# Working through an Fv against a bacterial SPOR domain, one mutant at a time

The target is a SPOR domain-containing protein from bacteria, and the binder is an antibody Fv (VH plus VL).

Target sequence: MYHVYRERNHSEFSRALMGEFTDLDEARACAQKSIAGREDYNYLIIETDGHVNNYGDLITTVIEESD

Starting Fv, and the first working design: VH: QVQLVQSGAEVQKPGASVKVSCKASGYTLDAYAINWVRQATGQGLEWMGWMLFYDGETGYAQKFQGRVTLTRNTSISTAYMELTSLRSEDTAVYYCATQFYSPYVPYDPFRYWGQGTLVTVSS VL: DIQLTQSPSSLSASVGDSVTITCRASQGIDDHLAWYQQRPGKVPEVLIYAADFQESGVPSRFSGSGSGTDFTLTISSLQPEDVATYYCQKPSLNDTTFGQGTRLEIK

Modelled complex:
């Protein structure tokens, strides 16, 4: 399962979950759309199986970030 | 495919209680809040409360504080909403809905909804 | 204690029209706003979230805008299947609020 996040550059604002996908190509399309024309945003794609650690944080592997 | 299946319709008398179940399939709920929303016929959506599925922490809308209890059974991926001291104005369709939640992602929408459970409260 | 007020409460429009529904928050909520469609007899479905981001699979004729206190949902080129009640929402654990809804009918 891939999650696509959008976050503001230079901001203390929280991330937005832009979508959850089983297909990485769909996740990449979503990620590009989420920041299209928005230079103040970046994206993050992570992979997860949905399990959390002992602190309740989602266990993730980073797949891709925008520049 | 994420699916939320709720228990069947209920008819109750004033003063009774009702407990609605919401079972998830095709998904791990650890990082999700389960929200409950009701809708009387021809009316809007009314939020009742949330429960973090991982640890069972809850919060309730002021209107329902003291009458609603949210619980879960993690082994069967099921959330429950119990509403006590029922009145005729509690007649509504009750929905469960999932919301991804973390301290970093606190404003995700209610993305998956159960089919709704009609609760009728009549004398 | 955030209240969301939608306008109009109802509207009637023709196929092919563009319609705009507004949502006003009682205090600033940045871009933390979602829009839902509820067709008659159906469960609510998310259309837009983070004020302007379209949910996967939602037709492109649905768009959102705004930040702070004033938000809009625009439906361009209205279709018969768009008959529904539309809700705005501030999704948040301790202060989740729905707008009162906007009922859209097709003439």

Nothing here is measured: the structures come from a prediction model, and each change in binding is that model's computed judgement of the interface. Residues are numbered straight along each chain as shown, not by an antibody scheme.

## 1. VH P103R and VL D31E

This mutant changes P103 in CDR-H3 to R and D31 in CDR-L1 to E. The complex it forms with the target is likely tighter than with the starting Fv, so both changes go into the working design.

In the old model, VH P103 has no steady contact with the target, while VL D31 forms salt bridges with target R6 and R8. In the new one, VH R103 forms a salt bridge with target D57, and VL E31 has no steady partner. Some other contacts go too: VL D30 loses its salt bridge with R8, and VL D52 loses the one with R6. The new pairing of opposite charges at D57 probably helps, but the two changes come together, so neither can be credited alone.

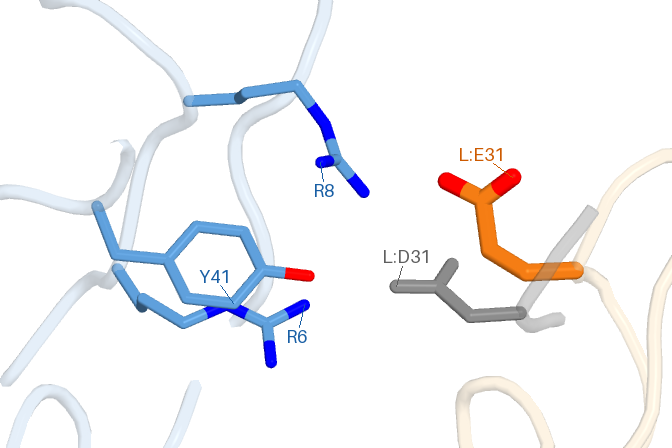
Close-up of VL D31E with target R6, R8 and Y41; the old side chain is gray, the new one orange and the target's residues blue. In every panel, a dashed line is a polar contact in that particular model; some don't hold up in repeat predictions, and the text doesn't count them.

## 2. VH Y32K and VH D108Y

Here Y32 in CDR-H1 becomes K, and D108 in CDR-H3 becomes Y. Predicted verdict: strongly destabilizing for binding. The working design stays as it was.

Before the changes, VH Y32 hydrogen-bonds to target E20 and VH D108 packs against target L17. Afterwards the model can't place either new side chain with confidence, so there are no new contacts to interpret. Lysine could in principle pair with the acidic E20, but that evidently doesn't rescue this mutant. Which change does the damage is unknown.

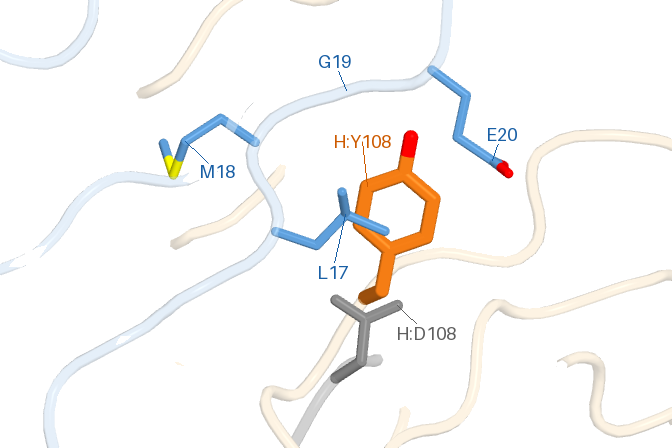
Close-up of VH D108Y with target L17, M18, G19 and E20.

## 3. VH T28I

T28, in CDR-H1, becomes I. Once this is made, the predicted interaction with the target is preserved about as in the working design, which is kept unchanged.

VH T28 packs against target G50. The isoleucine keeps that contact and extends it to target H51. The larger, greasier side chain finds a little more surface, yet the prediction barely registers it. On its own, then, the change looks tolerated rather than useful.

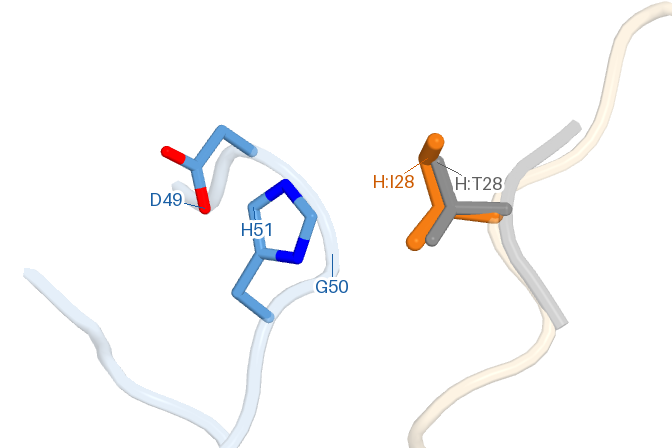
Close-up of VH T28I with target D49, G50 and H51.

## 4. VH T28I and VH Y104E

The same T28I returns, now with Y104 in CDR-H3 changed to E. The predicted interface is likely better than that of the working design, and both changes are carried forward.

VH I28 again packs on target G50 and H51. VH Y104 hydrogen-bonds to target E12 and packs against it; VH E104 instead has a backbone-to-backbone hydrogen bond with target R15. Around them, VH D30 gains a hydrogen bond to the backbone of V52 and VL D52 regains its salt bridge with R6, while VH R111 loses its hydrogen bond to the backbone of L17.

Since T28I alone is about neutral, Y104E looks like the more important partner, though the two could depend on each other. A plausible reason is that glutamate puts a negative charge near the positive R15.

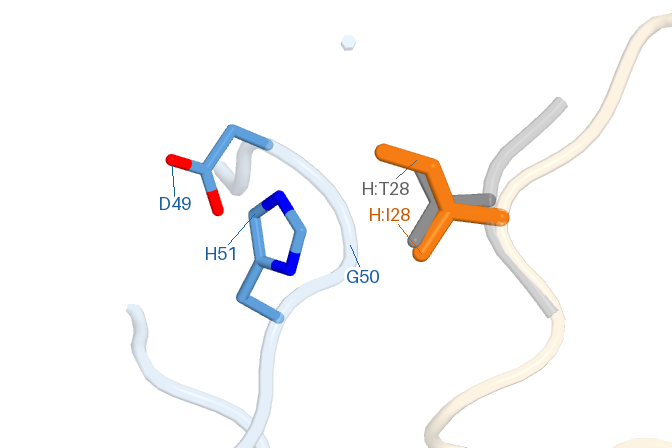
Close-up of VH T28I with target D49, G50 and H51.

## 5. VH V105D and VL Y49W

V105 in CDR-H3 becomes D, and Y49, a VL framework residue, becomes W. The complex is likely far looser than with the working design, so neither change is kept.

VH V105 packs on target Y5 and R15; D105 holds on to R15 but loses Y5. VL Y49 hydrogen-bonds to the backbone of target L17 and M18 and packs on M18. The tryptophan packs more widely, on A16, L17 and M18, but no longer makes those hydrogen bonds. VH D30 also loses its contacts with H51 and its hydrogen bond to the backbone of V52.

Swapping a greasy side chain for a charged one beside Y5 is a likely cost, but the pair can't be separated.

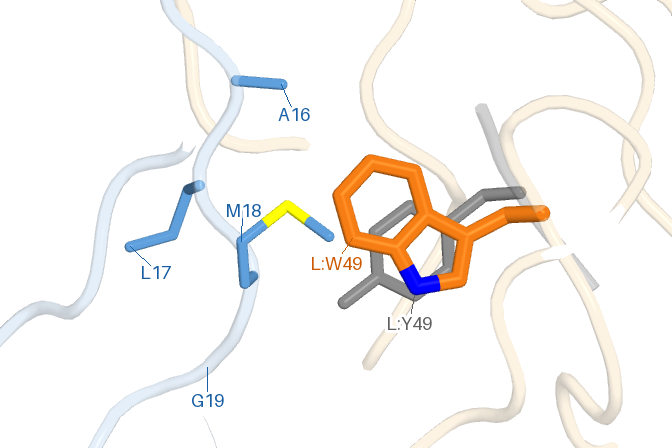
Close-up of VL Y49W with target A16, L17, M18 and G19.

## 6. VH Y107N

Y107, in CDR-H3, becomes N. Predicted verdict: about neutral for binding. The change isn't adopted.

VH Y107 packs against target S14, and N107 has no steady contact. The neighbors shift as well: VH V105 picks up target A16, while VH E104 loses its backbone hydrogen bond with R15 and VH P106 loses S14. Tyrosine's contact with one small serine probably contributes little, since the predicted binding hardly changes without it.

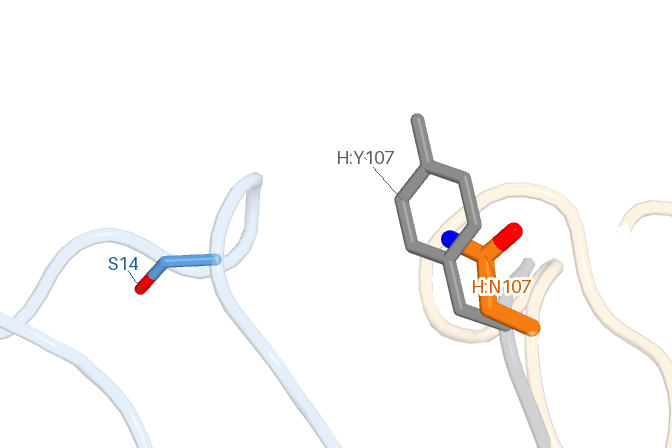
Close-up of VH Y107N with target S14.

## 7. VH E104G

This mutant takes the E104 gained earlier and makes it G. Once it is made, the predicted interaction with the target is undermined, and E104 stays.

VH E104 has its backbone hydrogen bond with target R15. G104 only grazes E12, F13, S14 and R15, and the nearby VH P106 loses its packing on S14. This is a clean single change, so the loss belongs to position 104. Glycine has no side chain, and the likely cost is the missing negative charge near R15.

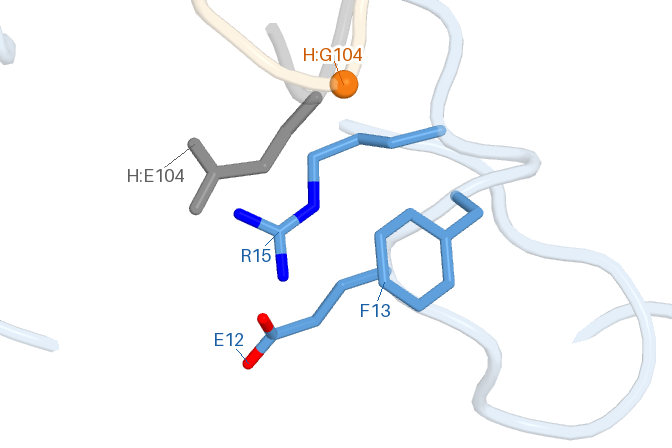
Close-up of VH E104G with target E12, F13 and R15.

## 8. VH S102T

S102, also in CDR-H3, becomes T. The predicted interface is likely better than that of the working design, which now takes on T102.

VH S102 has no steady contact with the target. T102, larger by one methyl group, comes just close enough to graze target L58. That is a very small contact for a plain improvement, and no other contact changes stand out. The gain is best treated as a prediction that the contacts don't fully explain.

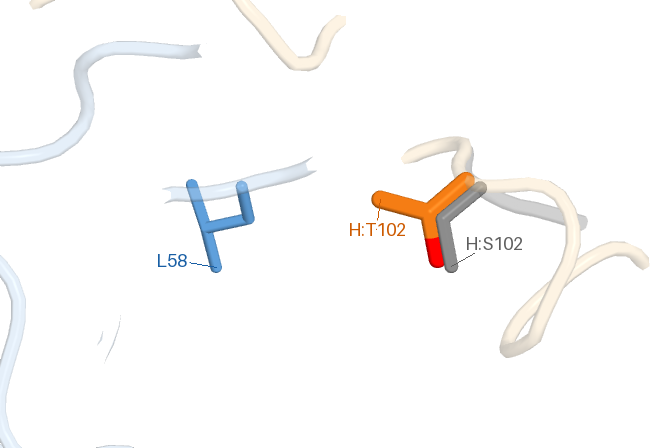
Close-up of VH S102T with target L58.

## 9. VH A31V and VH E104L

A31 in CDR-H1 becomes V, and E104 becomes L. The complex is likely looser than with the working design, so both residues stay as they were.

VH A31 lightly touches target G50, V52 and L58, whereas V31 packs firmly on L58. VH E104 sits near target E12, a like charge, and has the backbone hydrogen bond with R15; L104 packs on both E12 and R15. Elsewhere, VH I28 loses G50 and H51, and VH Y54 loses G56.

Leucine gains packing but has no charge to offer R15, which may be why it falls short. A31V could share the blame.

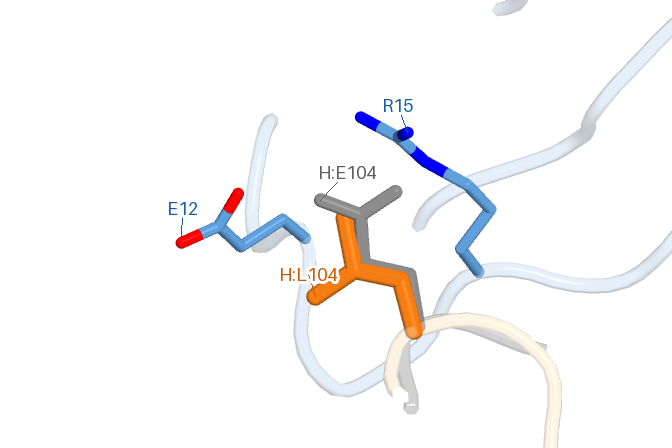
Close-up of VH E104L with target E12 and R15.

## 10. VH E104I and VL H32R

E104 becomes I this time, alongside H32 in CDR-L1 changed to R. Predicted verdict: destabilizing for binding. The working design is unchanged.

VH I104 packs on target E12 and R15, much as leucine does. VL H32 only brushes target S14, and R32 has no steady contact at all. VH Y54 gains a hydrogen bond to the backbone of N53, but that doesn't make up the difference.

Like G and L, isoleucine removes the negative charge near R15. The result fits that pattern, though H32R may contribute.

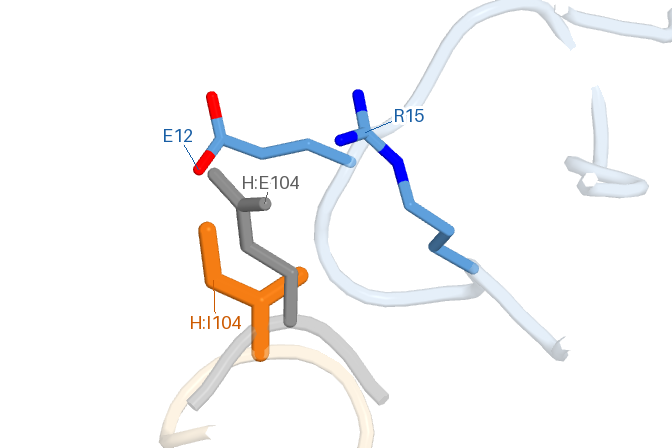
Close-up of VH E104I with target E12 and R15.

## 11. VH Y54Q, VH Y107Q and VH D108I

Three changes arrive together: Y54 in CDR-H2 to Q, then Y107 to Q and D108 to I in CDR-H3. Once they are made, the predicted interaction with the target is severely undermined, and none is kept.

VH Y54 packs on target V52 and G56, VH Y107 lightly touches S14, and VH D108 packs on L17. None of the three replacements is placed confidently. Losing the aromatic ring at 54 is one plausible cost. Y107 looks a weaker suspect, because Y107N is about neutral, but glutamine isn't asparagine, and the mutant can't apportion the loss.

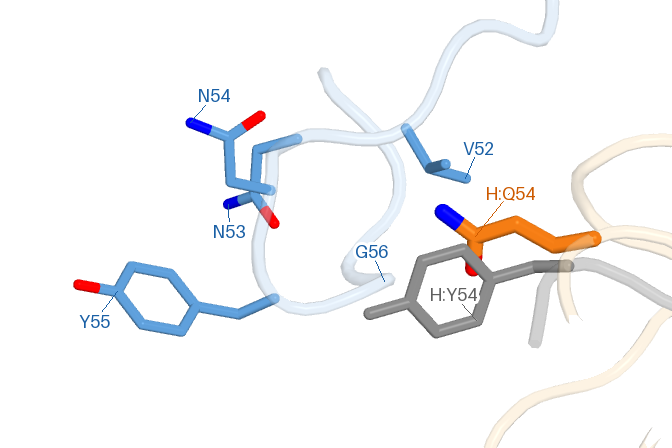
Close-up of VH Y54Q with target V52, N53, N54, Y55 and G56.

## 12. VL Q54L

Q54, in CDR-L2, becomes L. The predicted interface is likely about equal to that of the working design, which keeps Q54.

VL Q54 only grazes target K33, and L54 has no steady contact. VH Y54 gains a hydrogen bond to the backbone of N53, while VH E104 loses its backbone hydrogen bond with R15. With so little contact to begin with, this position probably has little to lose.

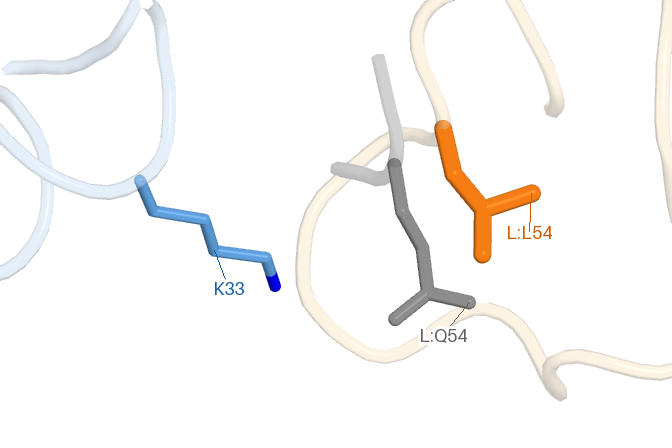
Close-up of VL Q54L with target K33.

## 13. VH I28S and VL F53R

I28 in CDR-H1 becomes S, and F53 in CDR-L2 becomes R. The complex is likely far looser than with the working design, so both are dropped.

VH S28 keeps its packing on target G50 and adds a hydrogen bond to that residue's backbone, but loses H51. VL R53 still packs on target M18 and S34, as F53 does. Losses elsewhere include the salt bridge between VL E31 and R8, present in the working design by now, and the hydrogen bond from VL Y49 to the backbone of L17.

Arginine brings a positive charge into the neighborhood of target K33, a likely problem. The polar T28 scores about as well as I28 on its own, which points suspicion toward F53R without proving it.

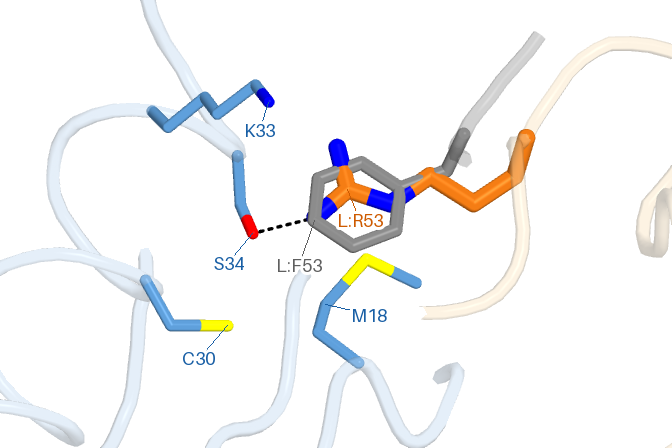
Close-up of VL F53R with target M18, C30, K33 and S34.

## 14. VH F100I and VH V105W

Two CDR-H3 residues change: F100 to I and V105 to W. Predicted verdict: strongly destabilizing for binding. The working design stands.

VH F100 packs on target H3, L17 and L58; I100 keeps L17, adds E20 and loses the other two. VH W105 packs on R15, A16 and L17 but gives up Y5, just as D105 does. VH I28 loses G50, and VL E31 loses its salt bridge with R8.

Isoleucine is smaller than phenylalanine and not aromatic, so it probably fills this patch less well. The oversized tryptophan may be equally to blame.

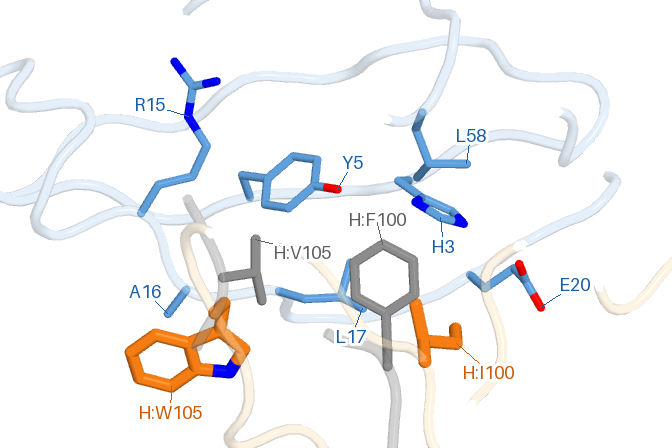
Close-up of VH V105W and VH F100I with target H3, Y5, R15, A16, L17, E20 and L58.

## 15. VH F53Y, VH D55N and VL E55K

The changes are F53 to Y and D55 to N in CDR-H2, and E55 to K in CDR-L2. Once they are made, the predicted interaction with the target is strengthened, and all three join the working design.

None of these residues has a steady contact with the target, before or after. The differences lie elsewhere: VH R111 now packs on target L17, the backbone of VL A50 hydrogen-bonds to R6, and VL Y49 loses its hydrogen bond to the backbone of L17. Direct contacts don't explain the gain, and nothing here shows which change matters.

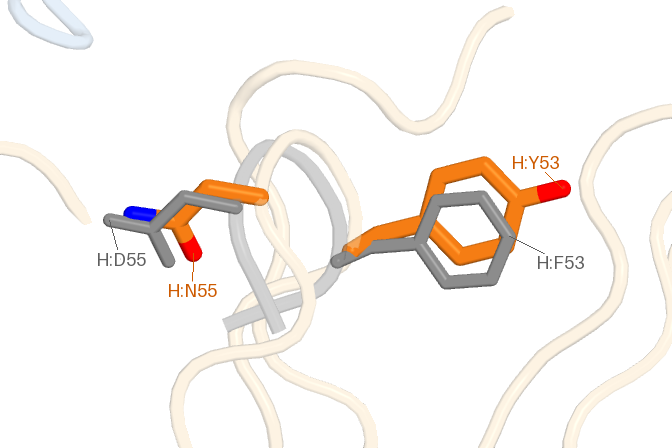
Close-up of VH F53Y and VH D55N, with no target residue close enough to be drawn.

## Where it ends up

This last mutant is the overall best, predicted to be far better than the starting Fv. It carries VH T28I, F53Y, D55N, S102T, P103R and Y104E, plus VL D31E and E55K.

Final Fv: VH: QVQLVQSGAEVQKPGASVKVSCKASGYILDAYAINWVRQATGQGLEWMGWMLYYNGETGYAQKFQGRVTLTRNTSISTAYMELTSLRSEDTAVYYCATQFYTREVPYDPFRYWGQGTLVTVSS VL: DIQLTQSPSSLSASVGDSVTITCRASQGIDEHLAWYQQRPGKVPEVLIYAADFQKSGVPSRFSGSGSGTDFTLTISSLQPEDVATYYCQKPSLNDTTFGQGTRLEIK

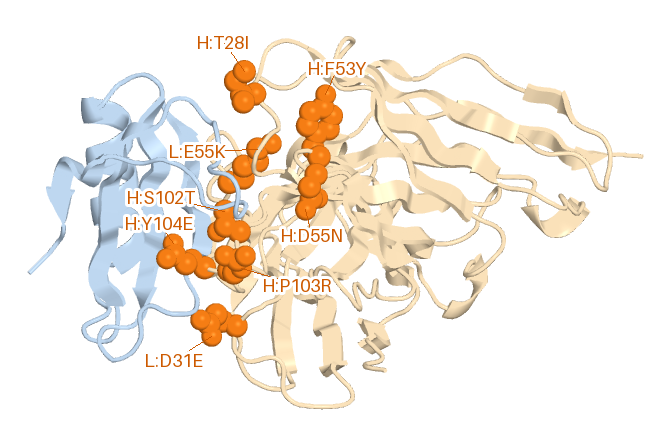
The whole final complex, with the target pale blue, the binder pale orange and the side chains that differ from the start shown as orange spheres.

## What this target wants from a binder

The predictions favor a CDR-H3 that mixes greasy and charged side chains. F100 covers target H3, L17 and L58, and V105 packs on Y5 and R15. Both are best left alone: every mutant that alters them does far worse, though always with another change present. At 104 the model favors glutamate, which in the final complex forms a salt bridge with R15. G is worse by itself, and L and I are worse in company. R103 pairs with D57, a sensible match of charges, though it was only tested alongside D31E.

In CDR-H1 and CDR-H2, the predictions favor keeping Y32 by E20 and Y54 against V52, Y55 and G56, with the caveat that each was only changed in combination. Position 28 accepts T or I.

On the light chain, acids suit the target's arginines: E31 pairs with R8, and D52 with R6 and R38. Y49 and F53 cover M18, with F53 reaching C30, K33 and S34 as well. The predictions advise against a positive charge at 53, and against W at 49, though neither was tested alone.

Y107 and VL Q54 look more forgiving, at least to N and L respectively. D108 doesn't: both mutants that replace it do far worse, again with other changes present. Finally, S102T and the last three changes are predicted to help with little or no direct contact, so a quiet position can still be worth testing.